The starting design was a 92-residue minibinder that lay with its first helix against the ArnR1-like winged helix-turn-helix domain-containing protein from Nitrosotenuis. Two loops and its fourth helix made further contacts.

Target sequence: MKIENKRQKSRTAARRIDTEVVKRIITILHDDGNEKKTKISLKAHLSYDKCLSYLEWLELMGLIRKENDDQDSELINLTEKGNELYLKYSEDRNSITIEDS

Starting design: SDEDFEEFLDFLERIVFFLEIAPELGMEDDEEEKRQFRRLLRRMRRRFRDDPEFRRRFERAARRAERLLDRGGAYIGEEALARFVRLAERVD

Predicted starting complex, target first:
């Protein structure tokens, strides 16, 4: 049994970002509009704690923001920068390449 | 305080991680943010405390950040930069 694996866990999730998960969350928010954290977790196939870690990073990067609705529910929305990022993903799929030039 | 320096260094290391992954996410550079960040790193290097452990962590992270900024595609973000400024002010 290894003895040394006791302390790295507390910070690993916050420092490991899967870019595919980021793209998925951005897409969910663009397609569905504002969403509750629990719905994002479900649609992105993440545990709730992992989803919260991703949302913290995305908020810090300025890609999402938190808003409250009239029911005191916390909703997550894309920022202008977040929408720009989504559009870049769409451009990659819809790009027309001129091969003869 | 030591806690303030730990917080500052933890956040600087998070920014370095952001810089590492930003090109893969398709994020674009903002030259003004990069200049502000470089200026703040230079200032902190002059003023950083003389604790060998803290200074070594700072220099490692700062050198990595500078290399990533030179690479291109280096996105920091307005909110992250503002928080970095606030944390830097706490450590003198």
């Amino acid at each position: 049994m290894k003895i040394e694996n006791k302390r790295q866990k507390s910070r690993t999730a916050a420092r490991r970002i899967d870019t595919e998960v980021v793209k998925r969350i951005i897409t969910i928010l663009h397609d569905d509009g504002n969403e509750k954290k629990t719905k994002i977790s479900l649609k992105a196939h993440l545990s709730y704690d992992k989803c919260l870690s991703y949302l913290e990073w995305l908020e810090l990067m300025g890609l999402i923001r938190k808003e409250n609705d009239d029911q005191d529910s916390e909703l997550i929305n894309l920022t202008e920068k977040g929408n720009e990022l989504y559009l870049k993903y769409s451009e990659d799929r819809n790009s027309i390449t001129i091969e003869d030039s | 305080s030591d806690e303030d320096f730990e917080e500052f260094l933890d956040f600087l290391e998070r920014i370095v991680f952001f810089l590492e992954i930003a090109p893969e996410l398709g994020m674009e550079d903002d030259e003004e943010e990069k200049r502000q960040f470089r200026r703040l790193l230079r200032r902190m290097r002059r003023r950083f405390r003389d604790d060998p452990e803290f200074r070594r962590r700072f220099e490692r992270a700062a050198r990595r950040a500078e290399r990533l900024l030179d690479r291109g595609g280096a996105y920091i973000g307005e909110e992250a930069l503002a928080r970095f400024v606030r944390l830097a002010e706490r450590v003198d």

On that first helix, the binder's Phe11, Phe17, Phe18, Ile21 and Leu25 covered a largely nonpolar target surface that included Ile17, Trp57, Leu60 and Met61. The binder's Glu13, Arg14 and Glu28 formed salt bridges with the target's Arg15, Glu56 and Lys88, respectively.

All structures were computed, and each change in binding reflects how a structure prediction model rated the interface, not a measurement. Each mutant was built from and compared with the best design so far, called the reference.

Binder alanine 80, on helix 4 against the target's Leu60, was changed to methionine. After this substitution, predicted affinity was about the same, and the reference stood. The longer side chain still met Leu60, while the binder's Met27 lost touch with the target's Lys81.

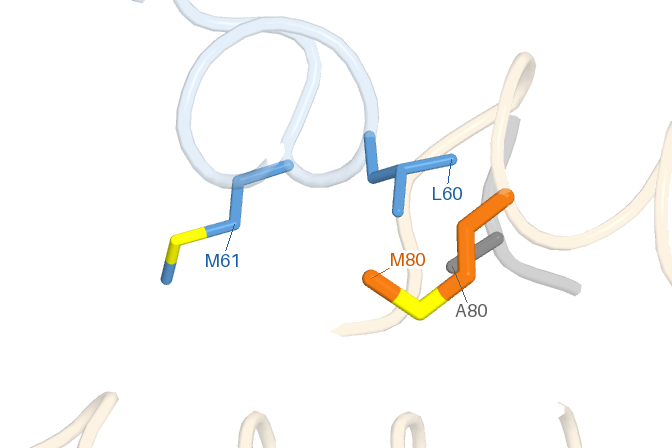
Alanine 80 to methionine beside target Leu60 and Met61, with the old side chain gray, the new one orange and target residues blue. Dashes in these pictures mark polar contacts in a single prediction; the text goes by what most predictions agree on, which may be fewer bonds.

Phenylalanine 18 to serine replaced a helix 1 ring that rested on the target's Trp57, Leu60 and Met61. This mutant was predicted to be neither stronger nor weaker, and was set aside. Serine gave up Leu60 but kept the other contacts and hydrogen-bonded to Trp57, which may have offset the lost nonpolar surface.

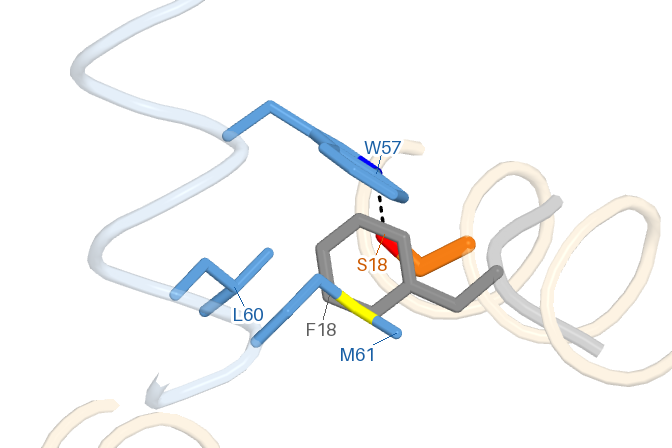
Phenylalanine 18 to serine, with target Trp57, Leu60 and Met61.

Arginine 83, on helix 4, only grazed the target's Leu60. In the arginine 83 to alanine mutant, modelled binding was weaker than in the reference. The binder could not be placed with confidence. So faint a contact does not explain this, though the arginine's charge may have mattered.

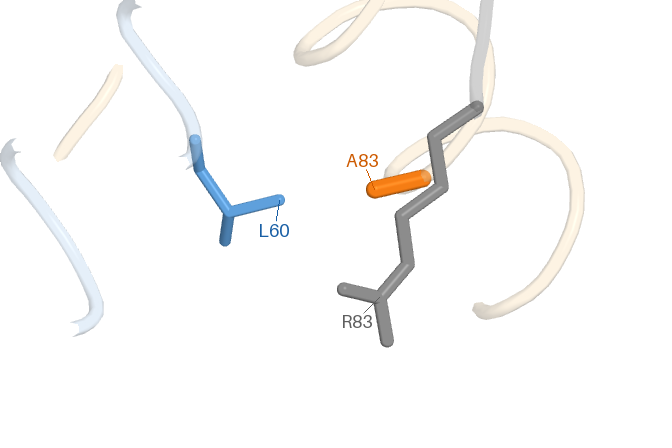
Arginine 83 to alanine, near target Leu60.

Methionine 27 to tyrosine altered a loop residue nestled among the target's Met61, Leu63, Lys81 and Leu85. The substitution compromised predicted affinity, and no reliable pose emerged. A rigid ring probably fitted poorly where a flexible chain had lain.

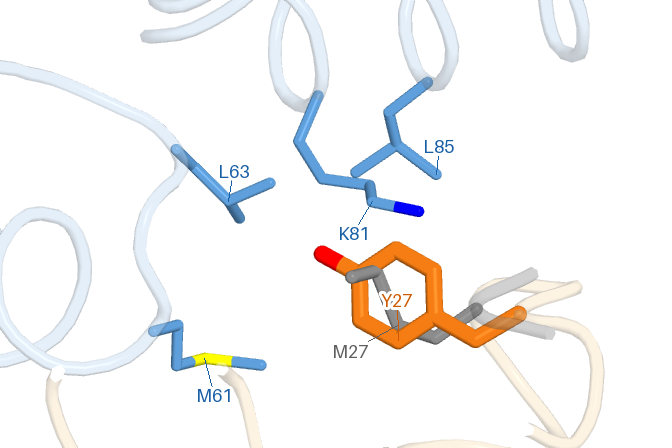
Methionine 27 to tyrosine, overlaid on the reference pose, with target Met61, Leu63, Lys81 and Leu85.

Tyrosine 75 to aspartate removed a loop ring that lay on the target's Met61 and hydrogen-bonded to its backbone. Checked in silico, this looked like a downgrade, with the binder's placement left uncertain. Short, charged aspartate presumably could neither cover Met61 nor reach its backbone.

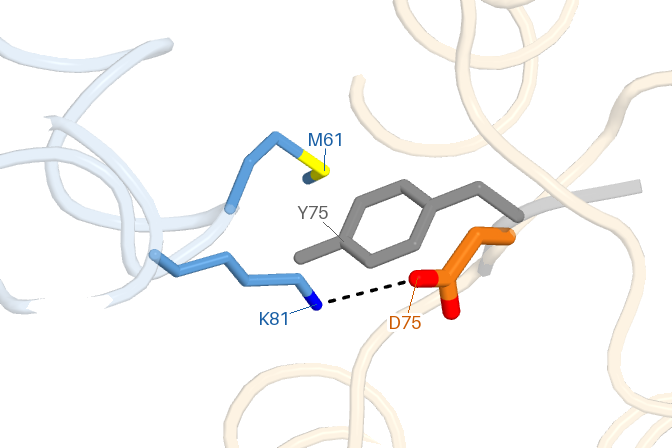
Tyrosine 75 to aspartate, with target Met61 and Lys81.

One mutant combined phenylalanine 18 to serine, isoleucine 21 to alanine and glutamate 28 to aspartate. The old residues had touched, in turn, the target's patch around Trp57, its Ile17 and its Lys88. With these in place, the binder was predicted to outperform the reference, and it became the new one. Ser18 kept Trp57 and Ala21 kept Ile17, but Asp28 made no lasting contact, and the binder's Met27 left the target's Leu85. Smaller side chains may have let helix 1 settle better, although serine alone had been neutral and no single substitution could be credited.

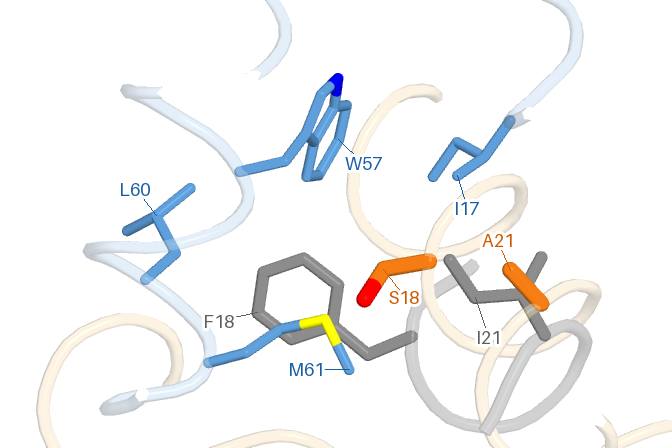
Phenylalanine 18 to serine and isoleucine 21 to alanine, with target Ile17, Trp57, Leu60 and Met61.

Methionine 27, now resting on the target's Met61 and Leu63, was changed to glutamine. Afterward, predicted affinity was far lower and the pose was unresolved. Glutamine is about as long as methionine, so its polar amide was the likely mismatch with these greasy neighbors.

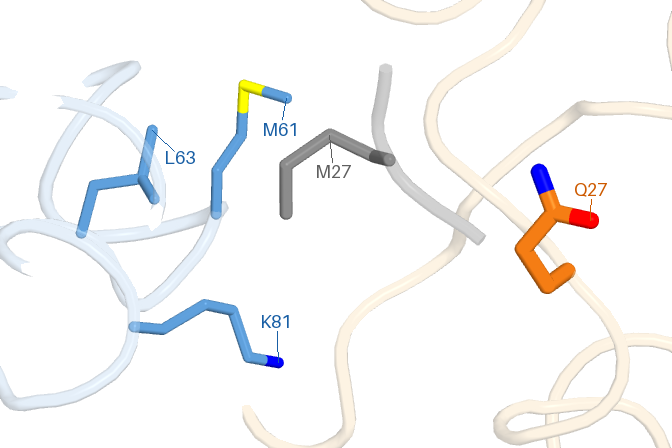
Methionine 27 to glutamine, overlaid on the reference pose, with target Met61, Leu63 and Lys81.

Arginine 14 to glutamine, phenylalanine 17 to valine and tyrosine 75 to phenylalanine were made together. On the target, the arginine had paired with Glu56, the phenylalanine had lain on Arg15, and the tyrosine had covered Met61 and hydrogen-bonded to its backbone and to Lys81. This mutant was the weaker binder in the prediction. Its pose shifted: Gln14 merely brushed the target's Ala14 and Trp57, Val17 met Arg15, Arg16 and Ile17, and Phe75 stayed on Met61 without hydrogen bonds. Lost polar contacts may have contributed, but the effects could not be separated.

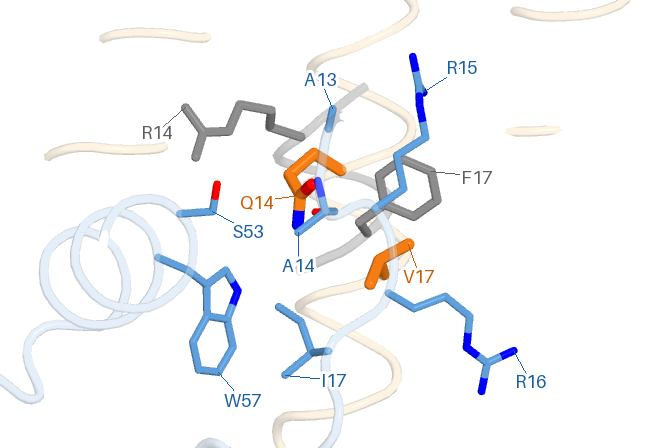
Phenylalanine 17 to valine and arginine 14 to glutamine, with target Ala14, Arg15, Arg16, Ile17 and Trp57.

Serine 18 to methionine, alanine 22 to methionine and arginine 83 to tryptophan enlarged three side chains, of which only the serine had steadily touched the target, at Trp57. Modelled binding was far weaker than in the reference, and no trustworthy pose was found. Crowding was a possible cause, though position 18 had once accommodated phenylalanine.

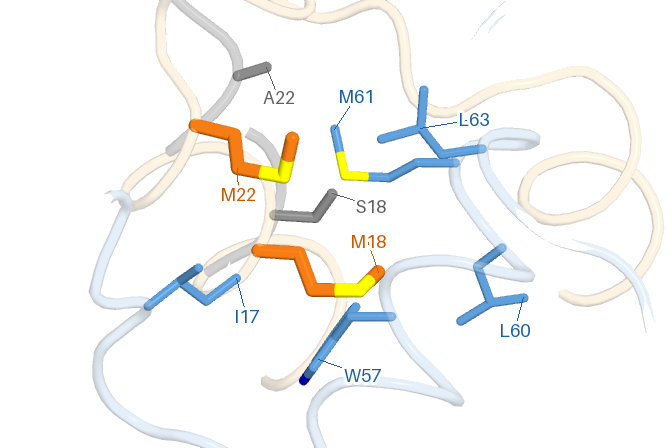
Serine 18 to methionine and alanine 22 to methionine, overlaid on the reference pose, with target Ile17, Trp57, Leu60, Met61 and Leu63.

Methionine 27 to aspartate put a charge in place of the chain touching the target's Met61 and Leu63. The substitution severely compromised predicted affinity and left the docking uncertain. Burying a carboxylate is costly, and with tyrosine and glutamine also disfavored, the site appeared to need a flexible nonpolar residue.

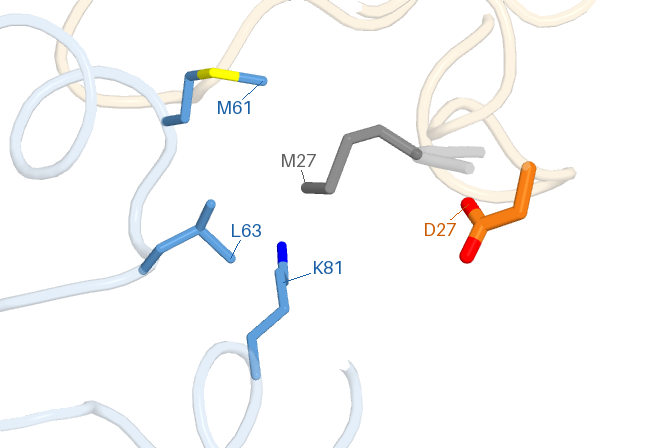
Methionine 27 to aspartate, overlaid on the reference pose, with target Met61, Leu63 and Lys81.

Arginine 83 to phenylalanine replaced a residue with no persistent target contact in the reference. In silico, it looked like a major downgrade, without a dependable pose. The contacts offered no explanation, but small and aromatic replacements had both fared poorly, suggesting a role for the positive charge.

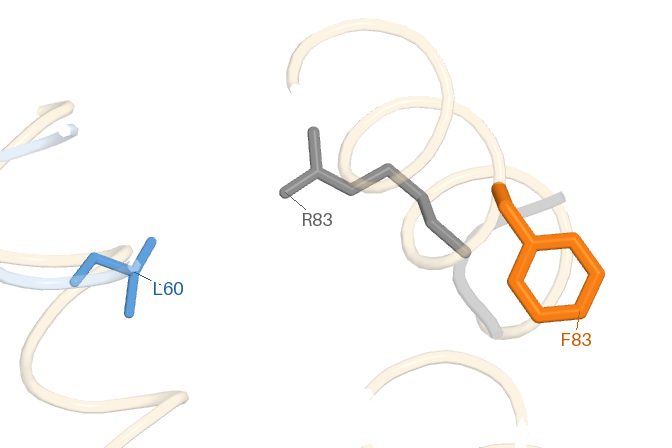
Arginine 83 to phenylalanine, near target Leu60.

Alanine 80 to methionine was tried again, this time alongside Ser18, Ala21 and Asp28, with the alanine still against the target's Leu60. With methionine in place, the binder far outperformed the reference in the prediction and replaced it. Met80 packed against Leu60, and the binder's Arg83 gained a salt bridge to the target's Glu56. Since this substitution had been neutral before, it plausibly used room freed by the loss of Phe18, which had also touched Leu60.

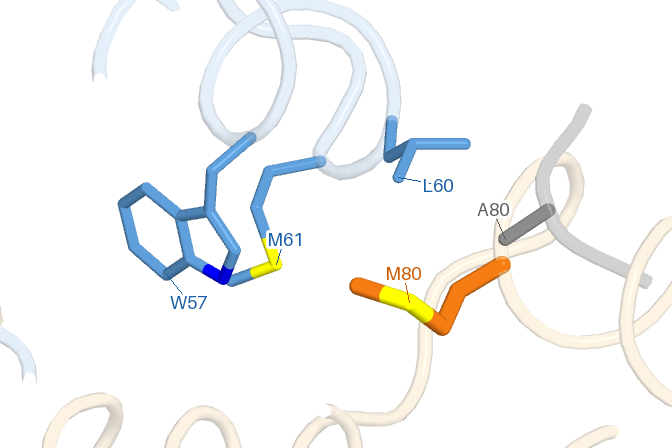
Alanine 80 to methionine, with target Trp57, Leu60 and Met61.

Arginine 14, salt-bridged to the target's Glu56, was changed to methionine. Predicted affinity afterward was about the same, and the reference was kept. Methionine only skimmed the target's Ala14, Trp57 and Leu60. The bridge seemed dispensable, perhaps because the binder's Arg83 also paired with Glu56.

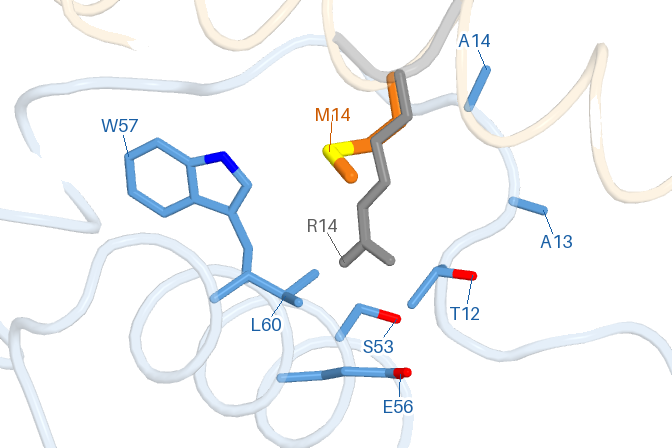
Arginine 14 to methionine, with target Ala14, Glu56, Trp57 and Leu60.

Phenylalanine 17 to glutamate, tyrosine 75 to leucine and isoleucine 76 to leucine came together. The phenylalanine had lain along the target's Ala14, Arg15 and Arg16, the tyrosine had packed and hydrogen-bonded at its Met61, and the isoleucine had grazed Met61. This mutant was predicted to be much the weaker binder. The pose moved, none of the new residues held a contact, and the binder's Ser18 and Ala21 left the target's Trp57 and Ile17. Removing both rings may have loosened the whole interface.

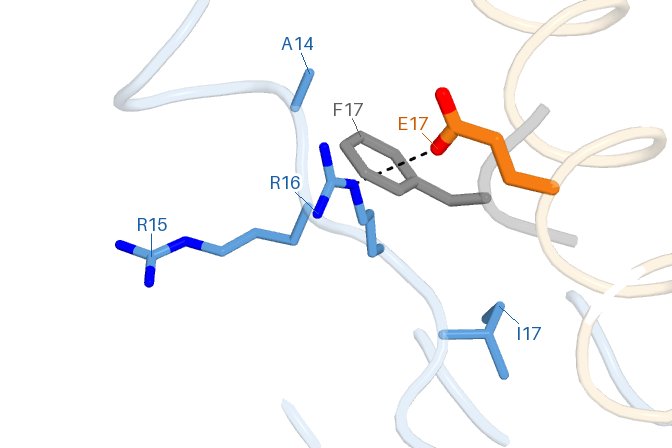
Phenylalanine 17 to glutamate, with target Ala14, Arg15, Arg16 and Ile17.

Arginine 14 to lysine kept a positive charge on the residue paired with the target's Glu56. In this mutant, computed binding was far weaker than in the reference. Yet lysine still formed the salt bridge, and uncharged methionine had been tolerated, so the contacts left the drop unexplained.

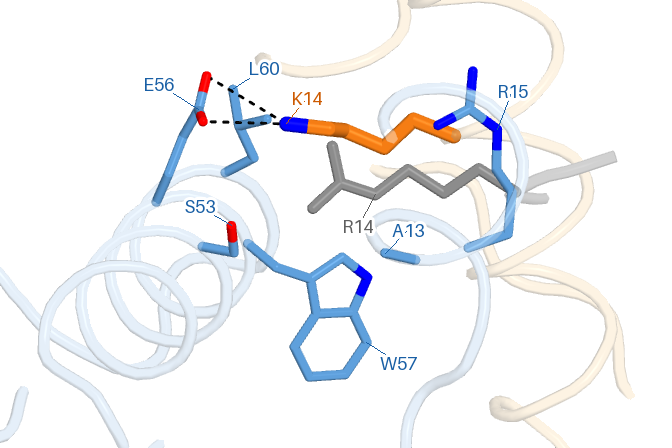
Arginine 14 to lysine, with target Arg15, Glu56, Trp57 and Leu60.

Proline 23 to isoleucine changed a helix 1 residue that had no regular contact with the target. The substitution boosted predicted affinity and was carried into the reference. Isoleucine made no steady contact either, but the binder's Ala21 gained the target's Trp57, while its Leu25 traded Val22 and Trp57 for Leu85. Proline cannot donate a backbone hydrogen bond, so replacing it may have relaxed the helix and repositioned its neighbors.

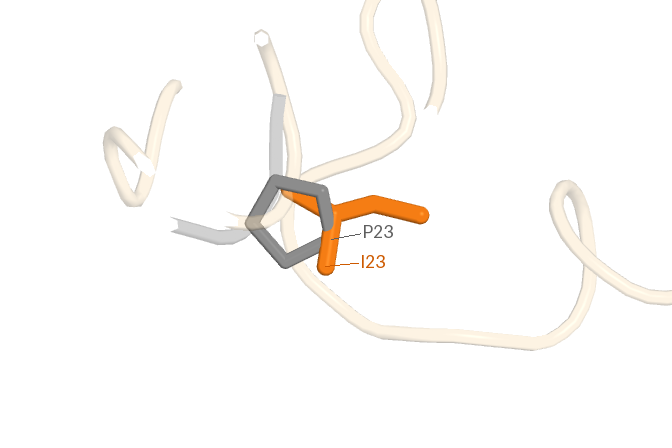
Proline 23 to isoleucine, with no target residue close enough to be drawn.

Leucine 25 to asparagine made a polar residue of one that lay against the target's Thr19, Lys23 and Leu85. Checked in silico, it looked like a step down. Asparagine kept Leu85 and hydrogen-bonded to the target's Tyr89, but this apparently did not repay the lost packing on Thr19 and Lys23.

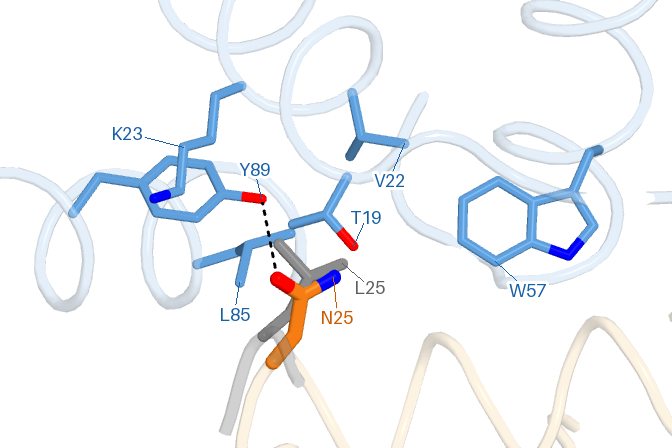
Leucine 25 to asparagine, with target Thr19, Lys23, Leu85 and Tyr89.

Alanine 21 to leucine, tyrosine 75 to glutamine and glutamate 79 to isoleucine were combined. On the target, the alanine had touched Ile17 and Trp57, the tyrosine Lys81 and Met61 (including its backbone), and the glutamate Leu60. With all three in place, the binder was predicted to fall far short of the reference. Leu21 and Ile79 kept the same partners, while Gln75 stayed on Met61 but hydrogen-bonded to Lys81 instead of the Met61 backbone. Elsewhere, the binder's Leu25 regained the target's Val22 and Trp57, its Phe17 lost Arg16, and its Met80 lost Met61. Either extra bulk at position 21 or the missing tyrosine could have unsettled the fit.

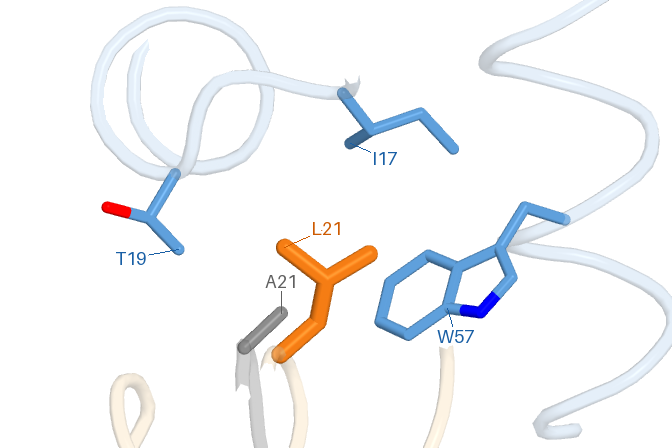
Alanine 21 to leucine, with target Ile17, Thr19 and Trp57.

Arginine 14 to glutamine was made on its own, replacing the residue bridged to the target's Glu56. After the substitution, predicted affinity was essentially unchanged, and the reference stayed. Glutamine leaned on the target's Ala14 and hydrogen-bonded to the backbone of its Arg15, possibly compensating for the bridge.

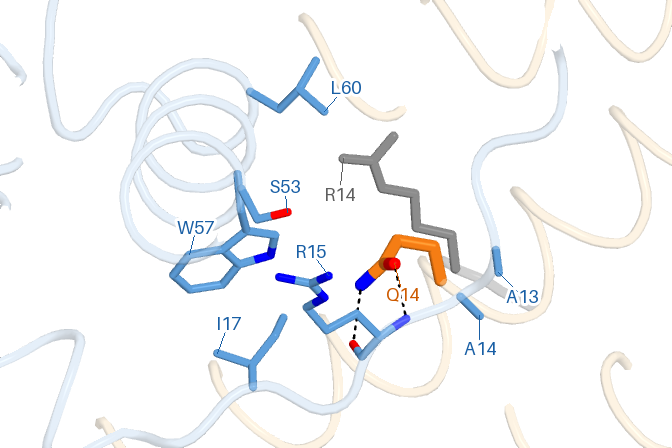
Arginine 14 to glutamine, with target Ala14, Arg15, Ile17 and Trp57.

The best design overall carried phenylalanine 18 to serine, isoleucine 21 to alanine, proline 23 to isoleucine, glutamate 28 to aspartate and alanine 80 to methionine. It was predicted to bind far better than the starting design, with a confidently modelled interface.

Final design: SDEDFEEFLDFLERIVFSLEAAIELGMDDDEEEKRQFRRLLRRMRRRFRDDPEFRRRFERAARRAERLLDRGGAYIGEEMLARFVRLAERVD

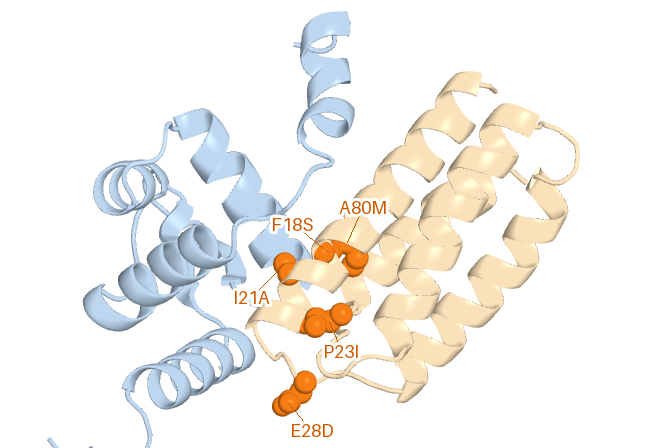
The final complex, with the target pale blue, the binder pale orange and side chains that differ from the start as orange spheres.

For this target, the predictions favored nonpolar cover over its Trp57, Leu60, Met61 and Leu63. On the binder, that meant methionine at 27 and, once Ser18, Ala21 and Asp28 were present, methionine at 80. They also favored Leu25 against the target's Thr19, Lys23 and Leu85, Tyr75 reaching its Met61 backbone, and Arg83 paired with its Glu56. Small residues at binder positions 18 and 21 and a ring at 17 were supported only by combined substitutions. Position 23 did better with isoleucine than proline, and position 14 accepted arginine, methionine or glutamine.

The predictions argued against polar, charged or aromatic residues at binder position 27, asparagine at 25, lysine at 14, and removing Tyr75 or Arg83.